The binder covered a patch of a ParB/Sulfiredoxin domain-containing protein made up of a proline-bearing loop, the following helix with its arginines, aliphatic residues and asparagines, a tryptophan on another helix, and a few residues near the N-terminus.

Target sequence: MATETISVQWKDEPEEHDYPAAADYLELLAGPKIVRAVVDDLRAAPLSYKKAKDILRAARLELLPPENAHVRRDLIKINNGKSLSPILLVRGDFRTGTPLVIADGYHRVCAIHWADENIAIPAKIAALP

Starting minibinder, 64 residues: QVPSAAVYRDMNNFLRRVARGEGLPFTRVTTFREFLNELSSLFAMGVNPDDYDGLADDLEDDDQ

Predicted starting complex, target first:
């Protein structure tokens, strides 16, 4: 089983448009006042690094297949050495059974997982409100 | 992550759809790296794989 090392290039920060995208998703889960507070926390959060496999397991999300359109696009970026944006996460709560929320970057996590499930992904993490 | 046989089947069905639509020879992939390389090759040729996402299952062409 010969595997080539896959190098992933990461931007230092999410793109500005990633935060409204995360807000749009989070508004399905909470009211606008709470969402604004969470997004403000994400903007201010430092980067931390988490493995793709741990993110999917904590979020209780399936690994999307590599031919999925969005996963495929991220895989092409990885293979071509293009930079990916850090992801946006909201911490879960194991006391209530609330899983980790991937507010932005689910397809990037899947693409990285197919490349190497142990690759650490830069993420900004906000606390669950 | 090592893809299952079902994942390889789905990856190859996708590649077959693209090859048929572009009039290119189909190249079956047997590893994940081969899949990445095939996608990158199609991209370098100017093929947009997204053009084939809205198409029916590759089996529908046989049924139509």
């Amino acid at each position: 089983m010969a595997t080539e090392t896959i190098s992933v290039q990461w931007k230092d920060e999410p793109e500005e448009h990633d935060y409204p995208a995360a807000a749009d998703y989070l508004e399905l889960l909470a009211g606008p006042k709470i969402v604004r507070a969470v997004v403000d926390d994400l903007r201010a959060a430092p980067l931390s690094y988490k493995k793709a496999k741990d993110i999917l397991r904590a979020a209780r999300l399936e690994l999307l297949p590599p031919e999925n359109a969005h996963v495929r696009r991220d895989l092409i970026k990885i293979n071509n050495g293009k930079s990916l944006s850090p992801i946006l996460l909201v911490r879960g709560d194991f006391r209530t059974g609330t899983p980790l929320v991937i507010a932005d970057g689910y397809h990037r996590v899947c693409a990285i997982h197919w490349a190497d499930e142990n690759i650490a992904i830069p993420a900004k993490i906000a606390a669950l409100p | 992550q090592v893809p299952s046989a079902a994942v390889y089947r789905d990856m190859n069905n996708f590649l077959r759809r693209v090859a048929r639509g572009e009039g290119l020879p189909f190249t079956r992939v047997t590893t994940f790296r081969e899949f990445l390389n095939e996608l990158s090759s199609l991209f370098a040729m100017g093929v947009n794989p997204d053009d084939y996402d809205g198409l029916a299952d590759d089996l529908e062409d046989d049924d139509q």

All structures and effects on binding were computed, and none was tested by experiment. Each candidate was made from the running best, initially the starting design, and compared with it. Changes always refer to the binder.

The first candidate was V7A+F14K+R33K. In helix 1, V7 had rested on target P66 and W114, and F14 on target E67 and R72. In helix 2, R33 had touched target E4 and I6 and hydrogen-bonded to N79. Due to these changes, the predicted interaction was undermined. No reliable binding arrangement emerged, perhaps because nonpolar contact had been removed, though no single change could be blamed.

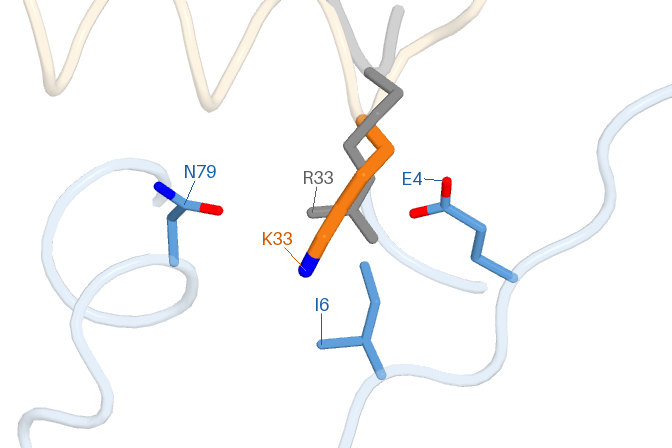
R33K is shown with target E4, I6 and N79, the old side chain in gray, the new one in orange and the target residues in blue. Dashes in these pictures mark polar contacts in a single prediction; a bond that most other predictions lack is treated as absent in the text.

D10H+L39I+D50T involved three helices. Binder D10 had sat near the like charge of target E67, L39 had lain against target R72 and I76, and D50 had formed salt bridges with target R72 and R73. When evaluated, the combination hurt predicted binding. The binder's placement became uncertain, with the loss of D50's charge one plausible cause.

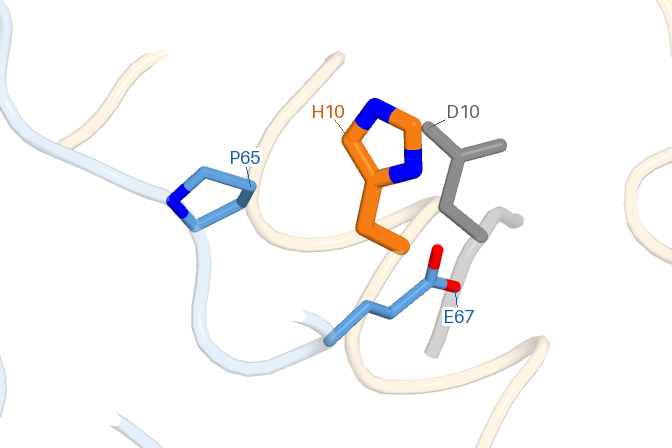
D10H is shown with target P65 and E67.

M11N replaced a helix 1 methionine that leaned on target P66. The change likely disfavored complex formation. The model settled on no clear complex, which suggested that a short, polar amide was a poor substitute for methionine against the proline ring.

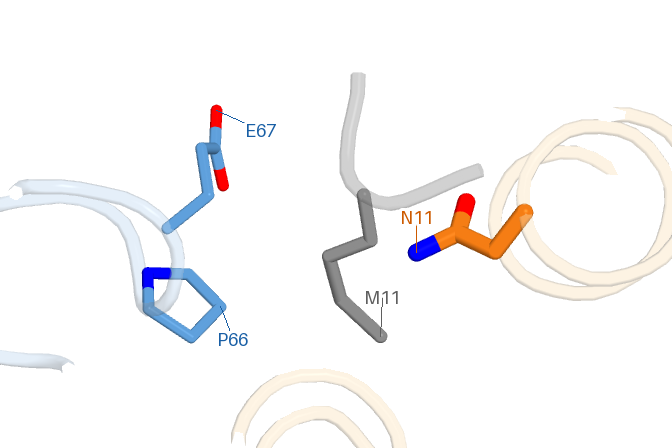
M11N is overlaid on the earlier design's pose, beside target P66 and E67.

D10F put an aromatic ring in place of the helix 1 aspartate near target E67. With it applied, binding was presumably reduced. There was no dependable structure to explain why, but removing the like charge was evidently not enough.

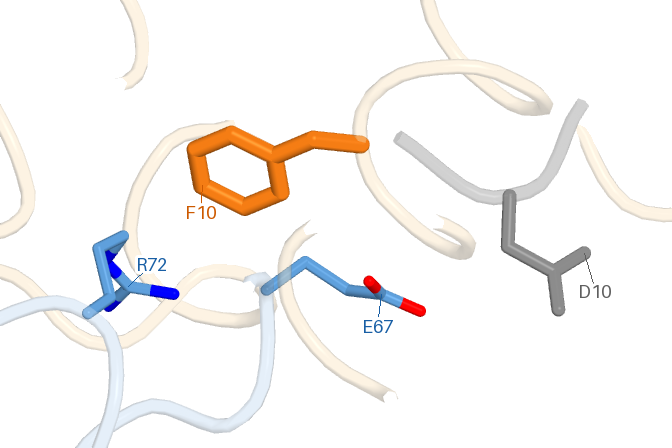
D10F is superimposed on the earlier design's pose, with target E67 and R72.

R33M altered only the arginine that reached target E4, I6 and N79. The verdict was that this variant was predicted to bind worse. Its position on the target was unresolved. Methionine kept a long side chain but lacked the charge and hydrogen-bond donors, which may have mattered between an acid and an amide.

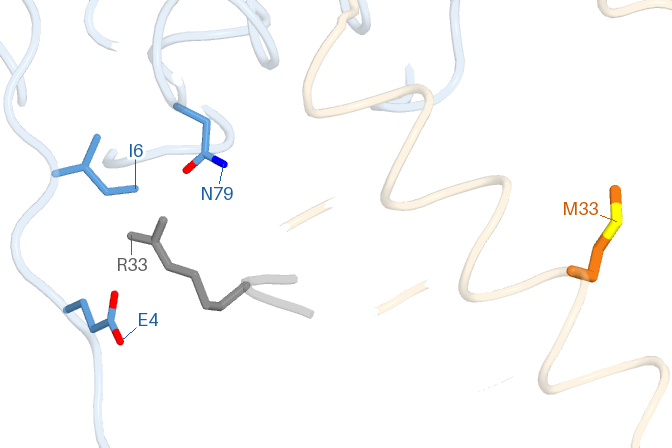
R33M is placed on the earlier design's pose, with target E4, I6 and N79.

F32W enlarged the helix 2 ring nestled among target P66, L75 and W114. Due to this change, the modeled interaction was weakened. No trustworthy pose resulted, possibly because the indole was too bulky for that nonpolar site. The starting design remained the running best.

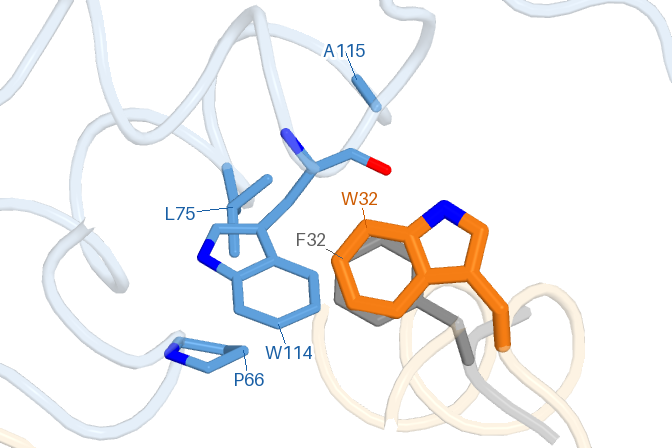
F32W is shown among target P66, L75, W114 and A115.

F35Y added a hydroxyl to the helix 2 ring that lay against target P66 and E67. On evaluation, it helped predicted binding greatly. Y35 kept the contact with target P66 and hydrogen-bonded to its backbone, while binder N37 and S40 gained hydrogen bonds to target N79 and N80, respectively. The hydroxyl probably anchored the ring and helped seat the whole helix. This candidate became the running best.

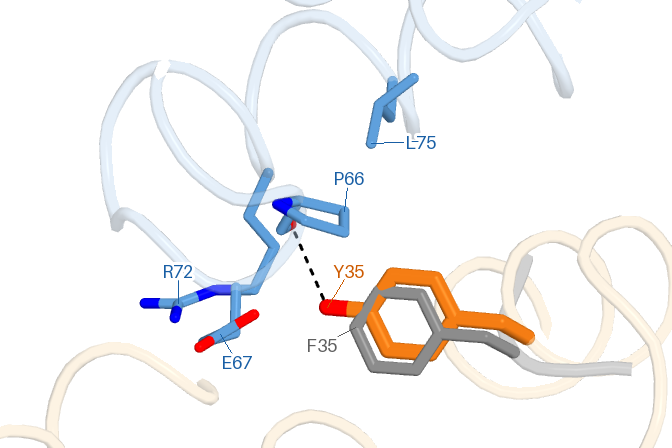
F35Y is shown with target P66, E67, R72 and L75.

Y35S+L36F shortened that tyrosine and enlarged its neighbor, which had touched target L75 and N79 and made a backbone hydrogen bond to N79. The pair was predicted to disfavor complex formation strongly. The binder could not be placed reliably. Serine was probably too short to reach target P66, and phenylalanine may have crowded the target helix, but the effects were not separated.

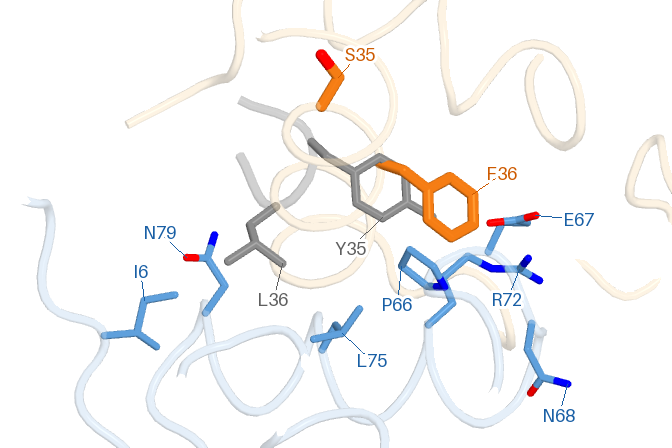
Y35S+L36F is overlaid on the earlier design's pose, with target I6, P66, E67, N68, R72, L75 and N79.

P3W replaced a proline in the binder's N-terminal loop that rested on target W114. With it applied, predicted binding was sharply reduced. W3 touched both target P66 and W114, but binder F32 traded target P66 for I6 and A115, and binder N37 lost its bond to target N79. The large ring seemed to win its contact by displacing helix 2.

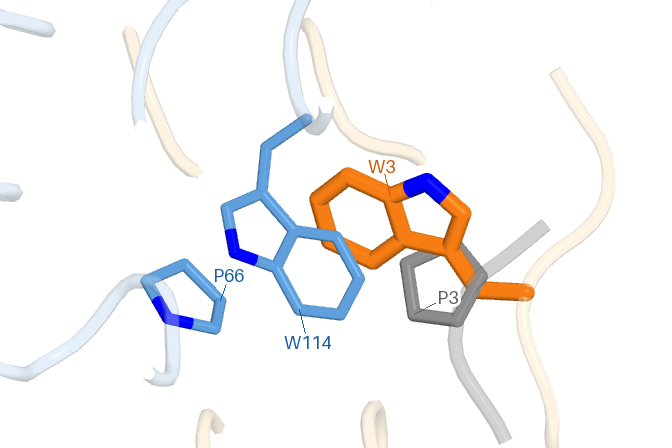
P3W is shown with target P66 and W114.

F32Y added a hydroxyl to the ring surrounded by target P66, L75 and W114. The upshot was a variant expected to bind far worse. No well-defined complex emerged. Like tryptophan, tyrosine brought extra bulk and a polar group, and this site appeared to suit plain phenylalanine.

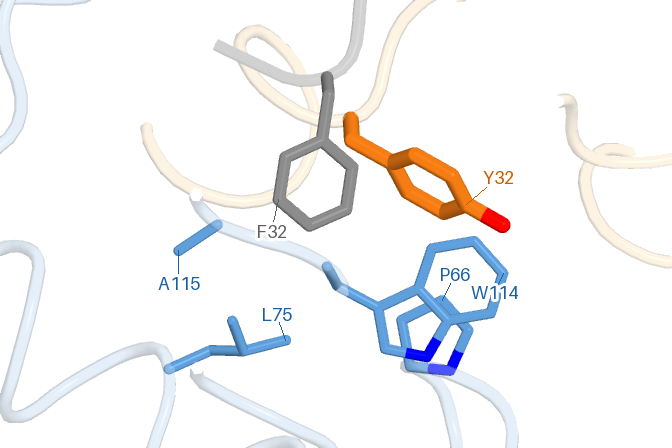
F32Y is shown among target P66, L75, W114 and A115.

D50N neutralized the helix 3 aspartate that bridged target R72 and R73. Due to this change, the computed interaction was severely undermined. N50 managed only a hydrogen bond to target R72, and other contacts shifted, with binder R33 losing its bond to target N79. Since the two side chains were nearly the same size, charge was the likely reason. The running best still carried F35Y alone.

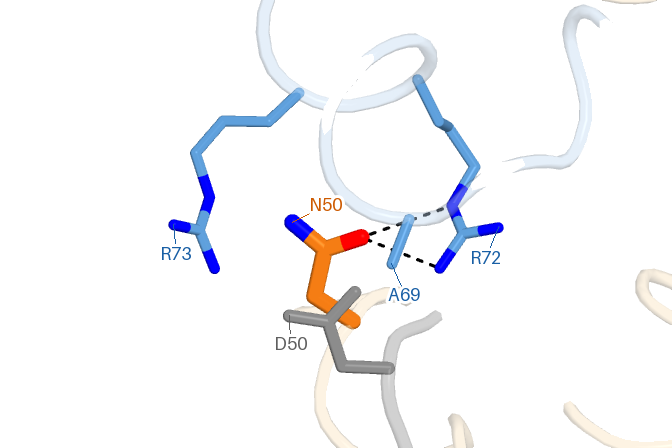
D50N is shown with target A69, R72 and R73.

D10R+F14L reversed the charge near target E67 and trimmed the helix 1 residue that touched target E67 and R72. Binding was evaluated for the pair, which was predicted to help. R10 lay against target E67 in a salt bridge, and L14 kept the contact with target R72. Binder Q1 picked up target L63 and W114, and the backbone of binder P49 bonded to target R72. Turning repulsion into attraction was a plausible explanation, although neither change was tested alone. Both were carried forward.

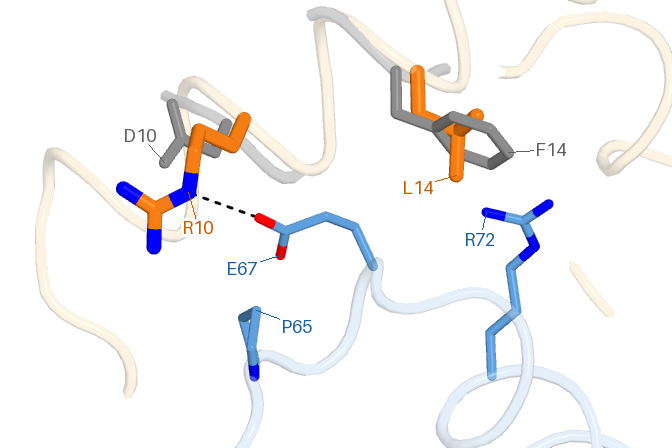
D10R+F14L is shown with target P65, E67 and R72.

V2N changed a loop valine that only grazed target W114. It likely disfavored complex formation, and by a wide margin. N2 found no lasting contact, binder Q1 lost target L63 and W114, and binder N37 lost its bond to target N79. Valine may have served indirectly by holding the N-terminus in a useful shape.

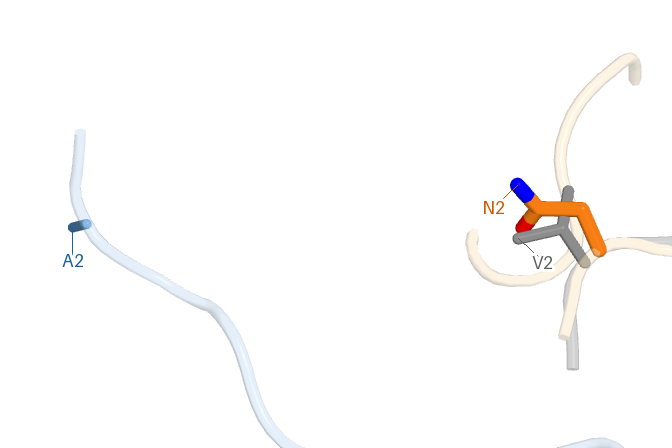
V2N is shown with target A2.

L14Y put an aromatic ring back where leucine sat against target R72. With it applied, binding was presumably reduced. Y14 kept that contact and added a hydrogen bond to the same arginine, so the contacts did not explain the result. Leucine stayed.

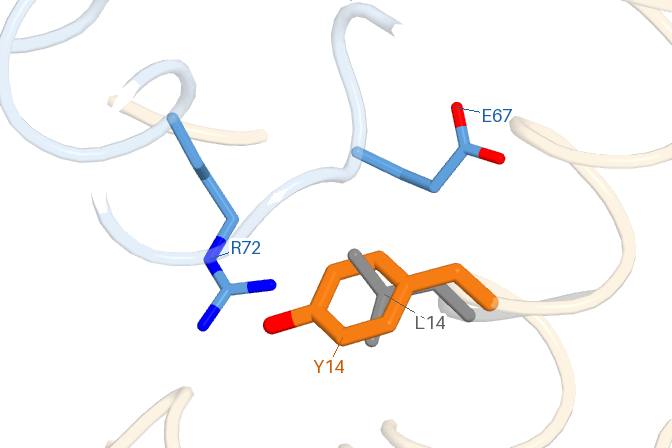
L14Y is shown with target E67 and R72.

P49L replaced the helix 3 proline that touched target R72 and bonded to it through the backbone. This variant came out as a better predicted binder. L49 still lay against the arginine, though without the backbone bond in this model. A more flexible nonpolar side chain may have fitted better, but the contacts offered no clear reason. The change joined the running best.

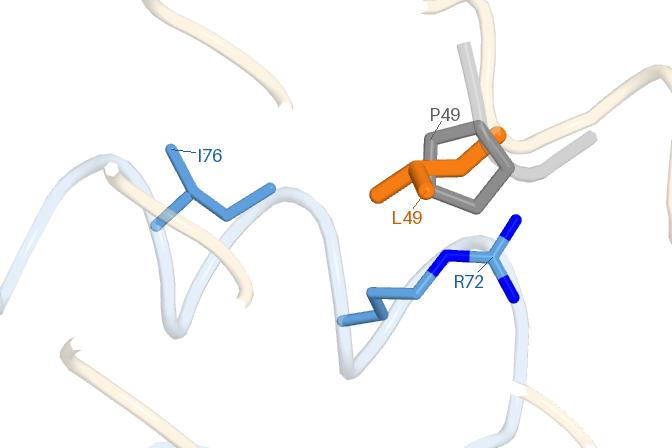
P49L is shown with target R72 and I76.

N37S+D53E shortened the helix 2 residue hydrogen-bonded to target N79 and lengthened the helix 3 acid paired with target R72. Due to these changes, the predicted interaction was greatly weakened. E53 retained the salt bridge, whereas S37 hardly reached target N79. The missing hydrogen bond was the visible loss, although the longer acid could also have carried a cost.

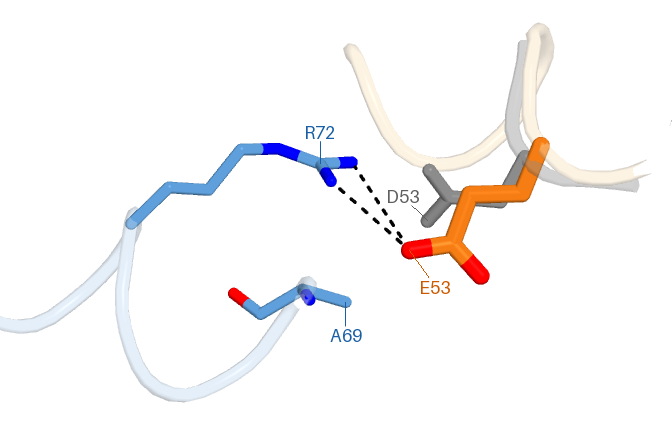
D53E is shown with target A69 and R72.

Y35D substituted an acid for the tyrosine that covered target P66 and bonded to its backbone. When evaluated, it hurt predicted binding badly. As with the serine-containing variant, no credible pose remained. Aspartate offered neither the ring nor the hydroxyl, and its charge may have been unwelcome near target E67.

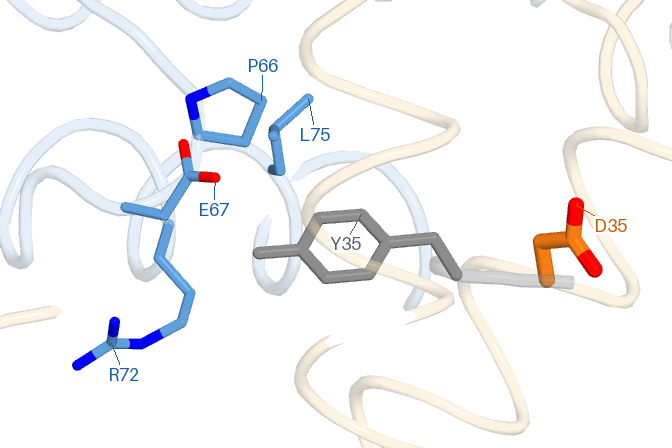
Y35D is shown with target P66, E67, R72 and L75.

V7D+F43D+D51A changed one residue in each of three helices. Binder V7 had touched target P66, F43 had rested on target I76, and D51 had made no consistent contact. Together the changes likely favored complex formation. D7 now met target W114, D43 stayed against target I76, A51 remained without a steady partner, and binder Q1 gained a hydrogen bond between its backbone and that of target H113. A better-seated N-terminus may have contributed, but no single change could be credited. All three were kept.

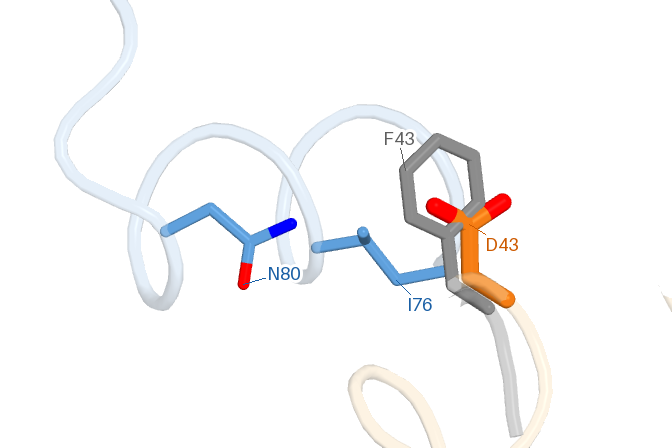
F43D is shown with target I76 and N80.

That candidate was the best overall. It carried V7D+D10R+F14L+F35Y+F43D+P49L+D51A, had a confidently modeled interface, and was predicted to bind far better than the start.

Final sequence: QVPSAADYRRMNNLLRRVARGEGLPFTRVTTFREYLNELSSLDAMGVNLDAYDGLADDLEDDDQ

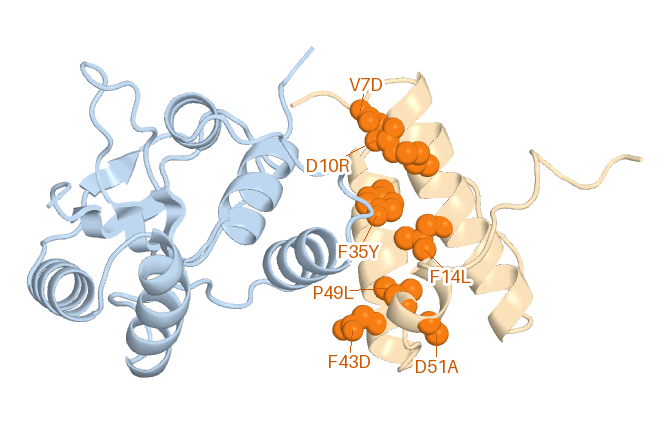
The whole final complex is shown with the target in pale blue, the binder in pale orange and the side chains that differ from the start as orange spheres.

The predictions favored a binder that enclosed target P66 with closely fitted side chains. The clearest preference was tyrosine at binder position 35, supplying both a ring and a hydrogen bond to the target backbone. Beside it, they preferred methionine at 11 and phenylalanine at 32, the latter also meeting target L75 and W114. Along the target helix, binder L36 and L39 covered target L75 and I76, while binder R33, N37 and S40 hydrogen-bonded to target N79.

Around this core, the predictions favored complementary charge: an acid at binder position 50 for target R72 and R73, supported by binder D53, and arginines at 10 and 33 facing target E67 and E4. Leucines at binder 14 and 49 suited target R72, although L14 was introduced only together with R10. The aspartates at binder 7 and 43 were likewise supported only as part of a group.

The changes to avoid, by these predictions, were short polar residues at binder 2, 11 or 35, larger rings at 3 or 32, phenylalanine at 10, tyrosine at 14, loss of charge at 33 or 50, and the pair N37S+D53E. An added contact did not by itself improve predicted binding, and several of the large setbacks came with a lost hydrogen bond to target N79.